Scientist: The target is a cupin domain-containing protein, possibly just one domain of it, and the binder is a nanobody.

Target: MDSDTGLRFVPPGEAEVEWVRDSKHEWLVRNGLTGPGELAMVRVTMEPGQFHAFHCHPRMEEILYYVSGRGIQWVGKEKSEMGAGDTAHIPMGEVHATYNPFDEPLVFLAILTPAVFDGNETRDLAEEEPWASMGGV

Starting nanobody: QVQLVESGGGLVQPRGSLRLSCAASGFTLDKAFVSWYRQAPGKEREMVSTIMLGISFTNYSDSVKGRFTISRDNAKNTVYLHMNSLKPEDTAVYYCNAKTVKGNPWGQGTQVTVSS

Here is the predicted structure of the unmutated complex.
Amino acid sequence: MDSDTGLRFVPPGEAEVEWVRDSKHEWLVRNGLTGPGELAMVRVTMEPGQFHAFHCHPRMEEILYYVSGRGIQWVGKEKSEMGAGDTAHIPMGEVHATYNPFDEPLVFLAILTPAVFDGNETRDLAEEEPWASMGGV
Amino acid sequence: QVQLVESGGGLVQPRGSLRLSCAASGFTLDKAFVSWYRQAPGKEREMVSTIMLGISFTNYSDSVKGRFTISRDNAKNTVYLHMNSLKPEDTAVYYCNAKTVKGNPWGQGTQVTVSS
């Protein structure tokens, strides 16, 4: 039962790279790259001025772990300035947003479970109230 | 179409003050992420100040903190950079940039020269 079902070890050169909202996404754990499982993990780089505005994952819980740089992190209606070593816990379905208003790159890991990527995993809310009024950028 | 236009630059003596304007047309700034950048001759463009207009969050580089203030006038669709206690090293072309979910326009720049 140990036929080729995906990578167990993902060195930096084996990450699946995509660009989402102008930010670099390096998938480190995801079904189809690694073996089947409930987890996904992506390393995101946000250059100065980059962001992911208010959104939610209706069917996934998420952890953001900050690797380097700083960001403004919303979870629901609460915000925090976060830096290297800080963690945000985002309950399933909770609206959140991440912004880099600082002058250095922000790098964080996003860890999501259960790993459901069927095209409906993200609901963008930046233009819906109350998020539009909270500065949806 | 969508544009940002900087104005307010000029020649000023050391310890003087200037107010730069970044006026938007073709779109509304009210929730934008607006930054001022500057580029001195022979140097890379550097961020000076940022305002997240939706939450009124502001940030400043260490080189200008305490001397510069970023602000907005939503009625005029304009962001300002108030520059006080100017030094010769503040001489640069100043650019504004707006980042929104719909686009990231740049202005064409306004020259600030602080005489020595």

Where is the site?

Colleague: It spans target strands carrying Phe51, Ile72, Trp74 and Tyr99, a loop at Pro101 to Asp103, and a short helix from Ala132 to Gly135. Numbering is sequential along each chain. All structures and binding outcomes here are computed predictions, not measurements.

Scientist: What about K99Q with T100R, in the nanobody's CDR3?

Colleague: Lys99 rests against target Gly49 and Phe51, while Thr100 grazes Phe51 and Val137. Computed binding drops sharply, and no reliable pose emerges. Either change could be responsible.

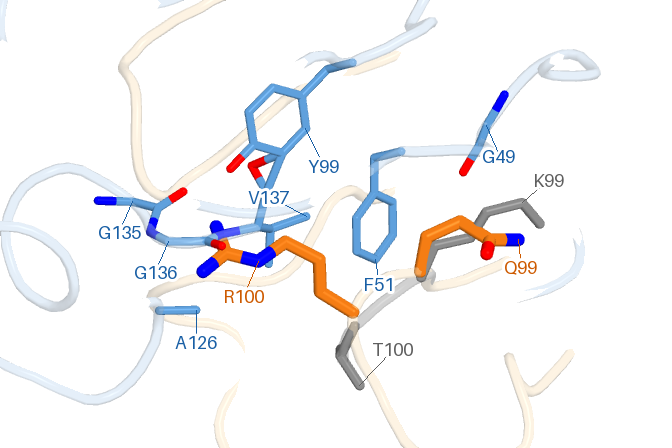
K99Q and T100R overlaid on the earlier pose near target Gly49, Phe51 and Val137, with old side chains gray, new ones orange and target residues blue. Only one of the repeated predictions is pictured each time, with dashes for its possible hydrogen bonds; some don't hold up in repeat predictions, and the text doesn't count them.

Scientist: And F33S with T50Y?

Colleague: Phe33 in CDR1 covers target Gly49 and Tyr99 to Pro101; Thr50 in CDR2 also meets Pro101. The pair is expected to hurt badly, leaving the pose uncertain. Serine may cover too little, or tyrosine may crowd the proline.

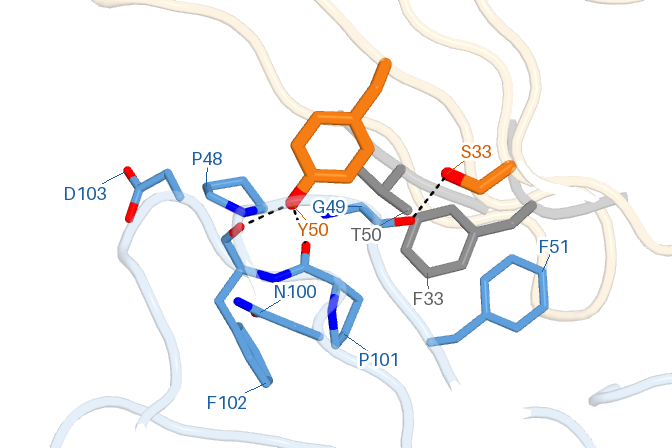
F33S and T50Y near target Gly49 and Pro101.

Scientist: What does F57L do in CDR2?

Colleague: Phe57 lies against target Ile72, Pro101 and Phe102. Computed binding holds level. Leucine keeps only Pro101, so the ring seems dispensable.

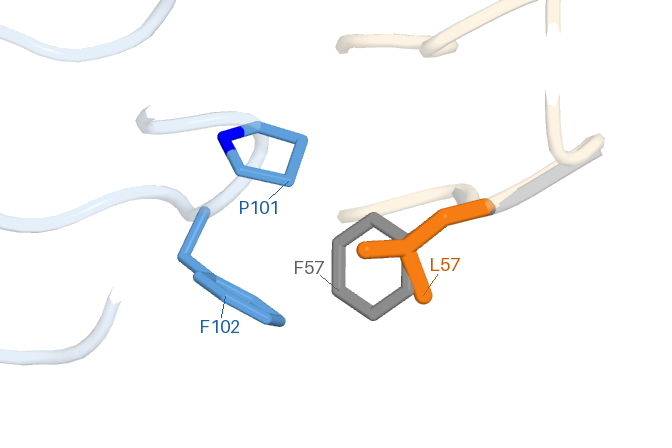
F57L near target Pro101 and Phe102, with the old binder overlaid on the new pose.

Scientist: How about T50L alone?

Colleague: Thr50 sits against target Pro101. Computed binding goes down, with no dependable pose. Perhaps this spot needs threonine's small size or its hydroxyl.

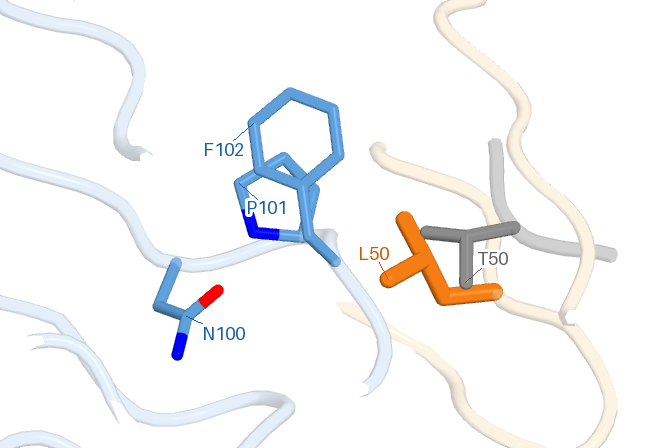
T50L near target Asn100, Pro101 and Phe102.

Scientist: And A32S, in CDR1?

Colleague: Ala32 only brushes target Val137. Little difference is predicted. Serine makes no lasting contact, but there is little to lose.

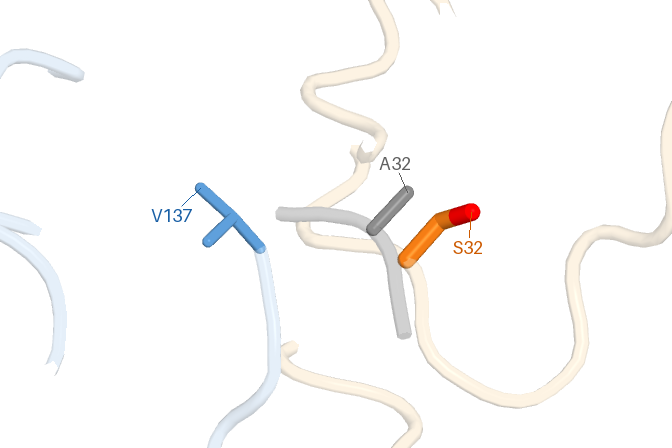
A32S near target Val137.

Scientist: What if F33W comes with N59D?

Colleague: Phe33 covers target Gly49 and Tyr99 to Pro101, and Asn59 in CDR2 touches Phe102. Computed binding stays about the same. Both keep their partners, and tryptophan adds Phe51, so a larger ring apparently fits without evident benefit.

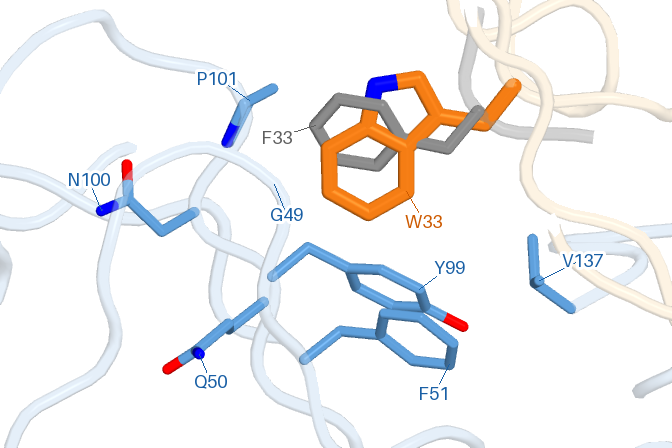
F33W near target Gly49, Phe51 and Pro101.

Scientist: And F33V with T50V?

Colleague: Both original residues press on target Pro101. This variant is expected to hurt, and its pose is unresolved. Lost bulk at 33 or the missing hydroxyl at 50 could explain it. The starting design remains the current lead.

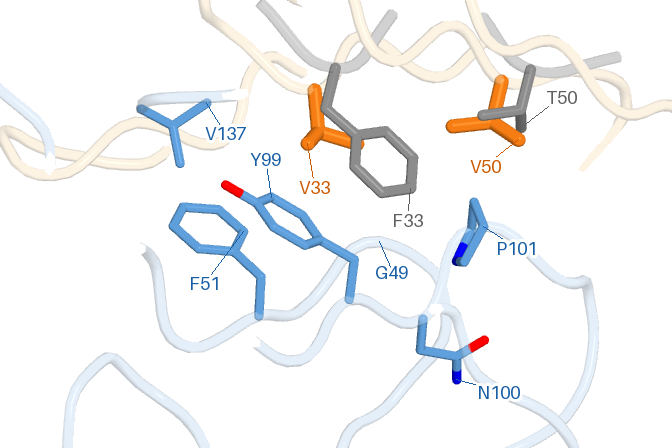
F33V and T50V near target Tyr99 and Pro101.

Scientist: What happens with G54I, in CDR2?

Colleague: Gly54 skims the target helix at Ser133 to Gly135. Computed binding goes up, making this the current lead. Isoleucine settles against those residues and Gly136, probably supplying nonpolar surface that glycine lacks, although nanobody Ile55 loses its packing on target Trp74.

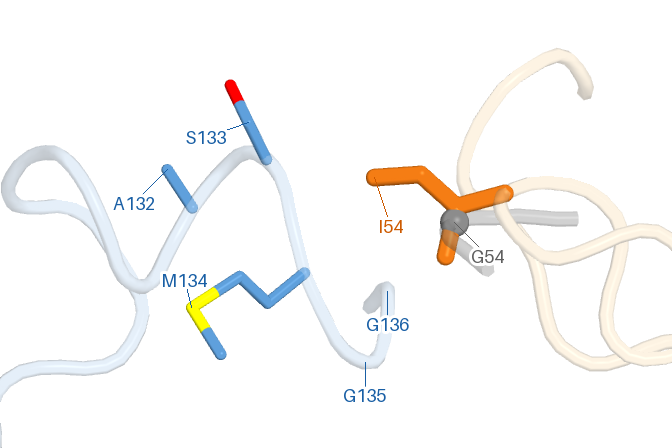
G54I near target Ser133 to Gly136.

Scientist: Then T100V?

Colleague: Thr100 hardly reaches target Val137. The predicted effect is negligible. Valine, similar in shape, stays equally peripheral. Nanobody Thr50 gains a hydrogen bond to target Pro101's backbone, but the change isn't kept.

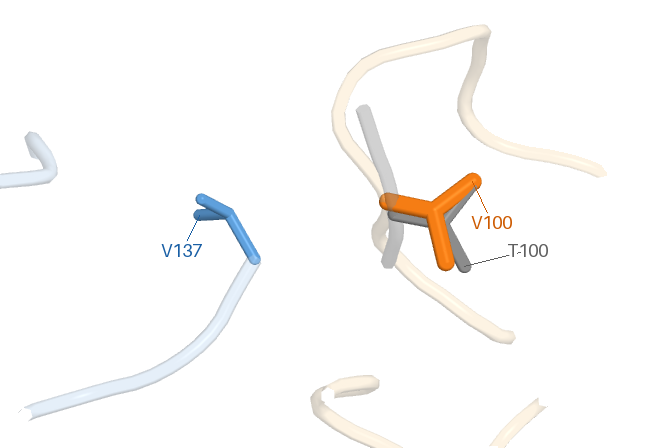
T100V near target Val137.

Scientist: What about N59K with K99A?

Colleague: Asn59 touches target Phe102, and Lys99 touches Gly49 and Phe51. Computed binding falls steeply, with no trustworthy pose. Both variants replacing Lys99 fare badly, suggesting its long, charged side chain matters, though neither isolates it.

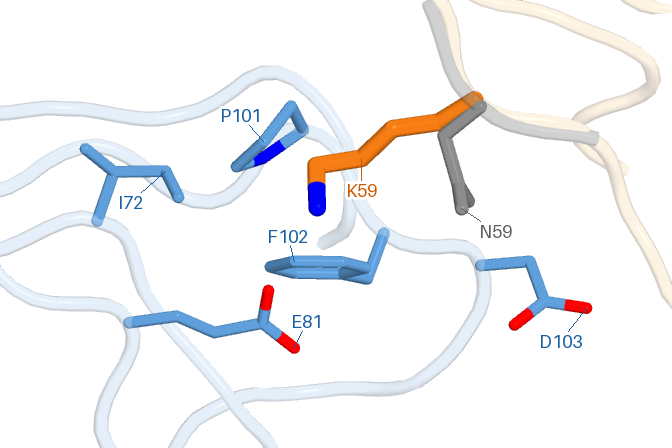
N59K overlaid on the earlier pose near target Phe102 and Asp103.

Scientist: And M52I, in CDR2?

Colleague: Met52 leans on target Tyr99 and Pro101. The change is expected to hurt greatly, and the pose becomes uncertain. A stiffer, branched side chain may fit poorly among the present neighbours.

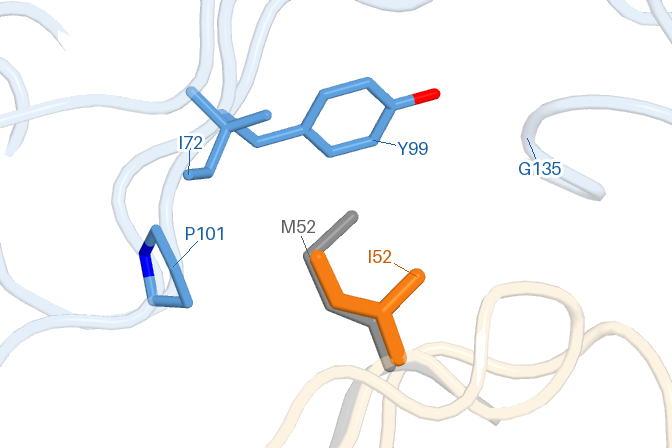
M52I near target Tyr99 and Pro101.

Scientist: How does F33M with I55M fare?

Colleague: In the current lead, Phe33 meets target Gly49, Phe51, Asn100 and Pro101, while Ile55 just grazes Trp74, Lys79 and Met134. Computed binding rises sharply, and this becomes the current lead. Met33 contacts Gly49, Tyr99 and Pro101; Met55 reaches Ile72, Trp74, Tyr99 and Gly135. Nanobody Thr50 also hydrogen-bonds to target Pro101's backbone. Flexible methionines plausibly mould to this nonpolar surface, but the credit can't be divided.

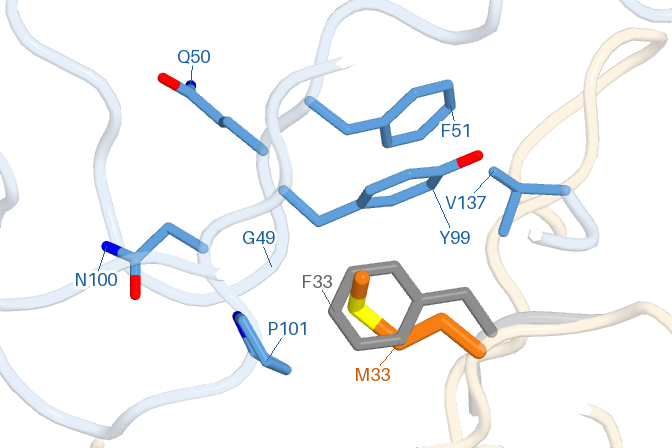
F33M near target Gly49, Tyr99 and Pro101.

Scientist: What of V101I, in the nanobody's CDR3?

Colleague: Val101 touches target Glu127 and Val137, with a backbone hydrogen bond to the latter. Computed binding barely moves. Isoleucine adds Phe51 and Ala126, but that bond and some packing elsewhere disappear, perhaps cancelling the gain.

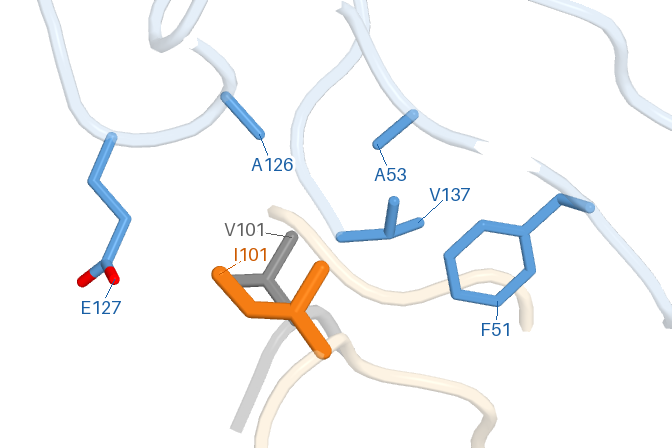
V101I near target Phe51, Ala126, Glu127 and Val137.

Scientist: And A32L with N59L?

Colleague: Ala32 brushes target Val137, and Asn59 meets Phe102. These are expected to hurt severely. Leu59 keeps Phe102 and Leu32 finds no steady partner, but the pose shifts. Hydrogen bonds from nanobody Lys31 to target Val137 and nanobody Tyr37 to target Pro48 vanish. Extra bulk at 32 might displace CDR1.

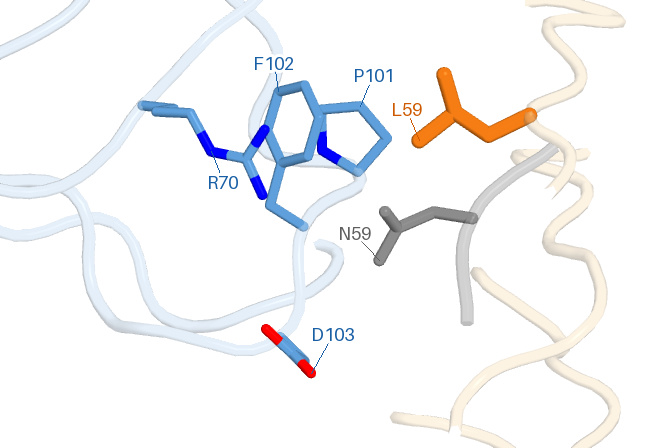
N59L near target Arg70 and Phe102.

Scientist: What about F57L with N59I?

Colleague: Phe57 contacts target Ile72, Pro101 and Phe102, sharing the last with Asn59. Computed binding is essentially unchanged. Leu57 keeps only Pro101, while Ile59 covers Pro101 and Phe102. Position 59 therefore seems to tolerate a nonpolar side chain.

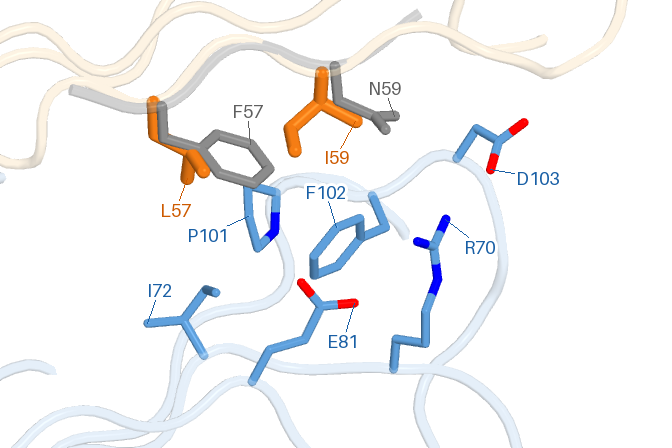
F57L and N59I near target Ile72, Pro101 and Phe102.

Scientist: And M52I with G103I?

Colleague: Met52 touches target Tyr99 and Pro101; Gly103 in CDR3 has no stable partner. The pair is expected to help and becomes the current lead. Ile52 keeps Pro101, Ile103 still makes no steady contact, and nanobody Lys99 gains a salt bridge to target Asp22, though nanobody Lys31 loses its backbone bond. The contacts don't settle why M52I fares differently now. The methionines at 33 and 55 may accommodate it, or Ile103 may reshape CDR3.

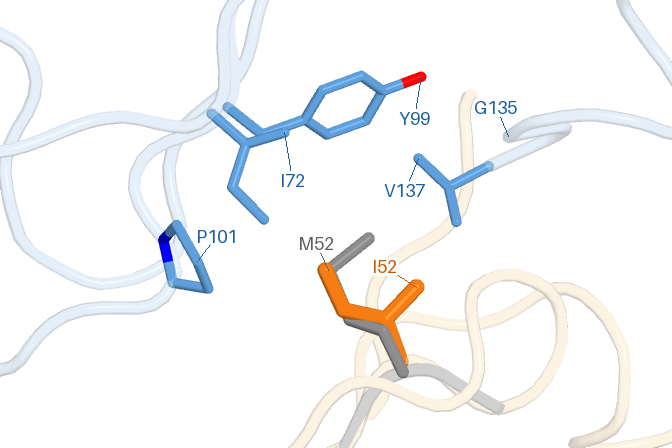
M52I near target Tyr99, Pro101 and Gly135.

Scientist: What does D30E with I54S do?

Colleague: Asp30 has no regular target contact, while Ile54 lies along target Ser133 to Gly135. Computed binding stays roughly level. Glu30 remains unengaged, and Ser54 only skims Met134 and Gly135. Nanobody Met55 picks up target Ile72, possibly compensating, so bulk at 54 seems less important in this setting.

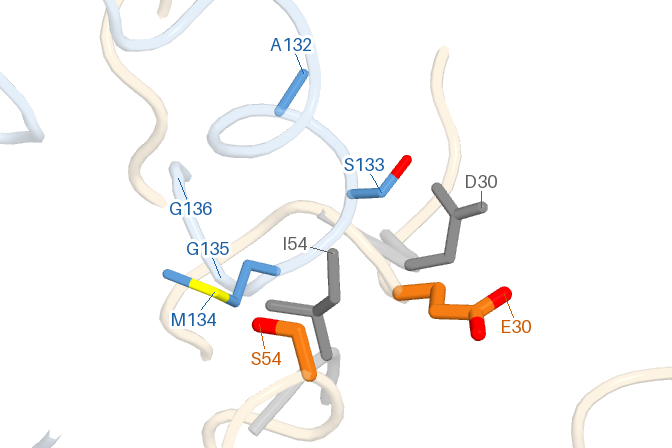
I54S and D30E, with target Ser133 to Gly136.

Scientist: And S56G with K102R?

Colleague: Ser56 lacks a steady partner, and Lys102 forms a salt bridge with target Glu127. No real shift in binding is predicted. Gly56 stays unengaged, while arginine keeps the bridge and adds packing, so either positive side chain seems to serve.

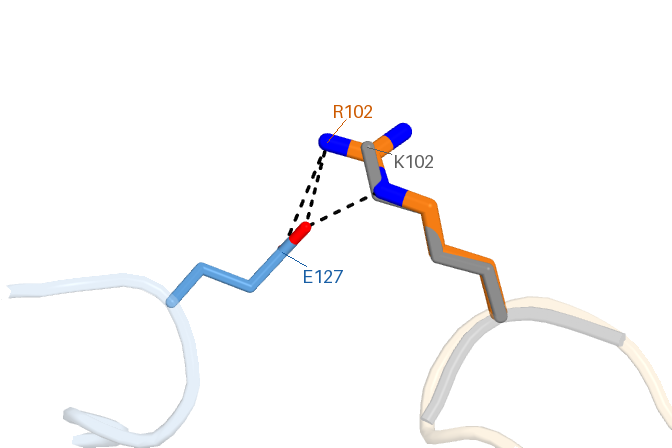
K102R near target Glu127.

Scientist: Which design is best overall?

Colleague: The one carrying F33M, M52I, I54 from G54I, I55M and G103I. Its computed binding is far above the start's, with a confidently modelled interface.

Final nanobody: QVQLVESGGGLVQPRGSLRLSCAASGFTLDKAMVSWYRQAPGKEREMVSTIILIMSFTNYSDSVKGRFTISRDNAKNTVYLHMNSLKPEDTAVYYCNAKTVKINPWGQGTQVTVSS

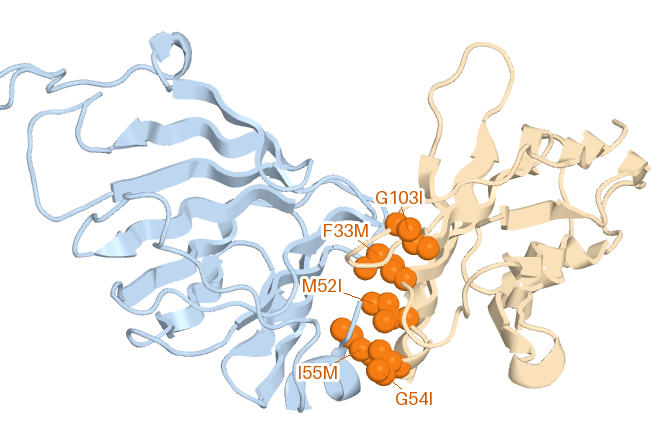
The whole final complex, with the target pale blue, the binder pale orange and side chains differing from the start as orange spheres.

Scientist: So what does this target want from a binder?

Colleague: The predictions favor nonpolar cover around target Tyr99, Pro101 and Trp74, with methionines at nanobody 33 and 55 together. Thr50 suits Pro101, offering both packing and a backbone hydrogen bond. Position 52 takes methionine or, depending on other changes, isoleucine. Ile54 covers the helix, though serine can suffice in the final design, and phenylalanine or leucine serves at 57.

In CDR3, they favor Lys99 facing target Asp22 and Phe51, valine or isoleucine at 101 against target Val137, and a positive charge at 102 for target Glu127. Framework Tyr37 bonds to target Pro48's backbone, while nanobody Met47 and Ser61 meet target Asp103.

They argue against replacing Thr50 and, less certainly because the changes come in pairs, against replacing Lys99, using a small residue at 33 or adding bulk at 32.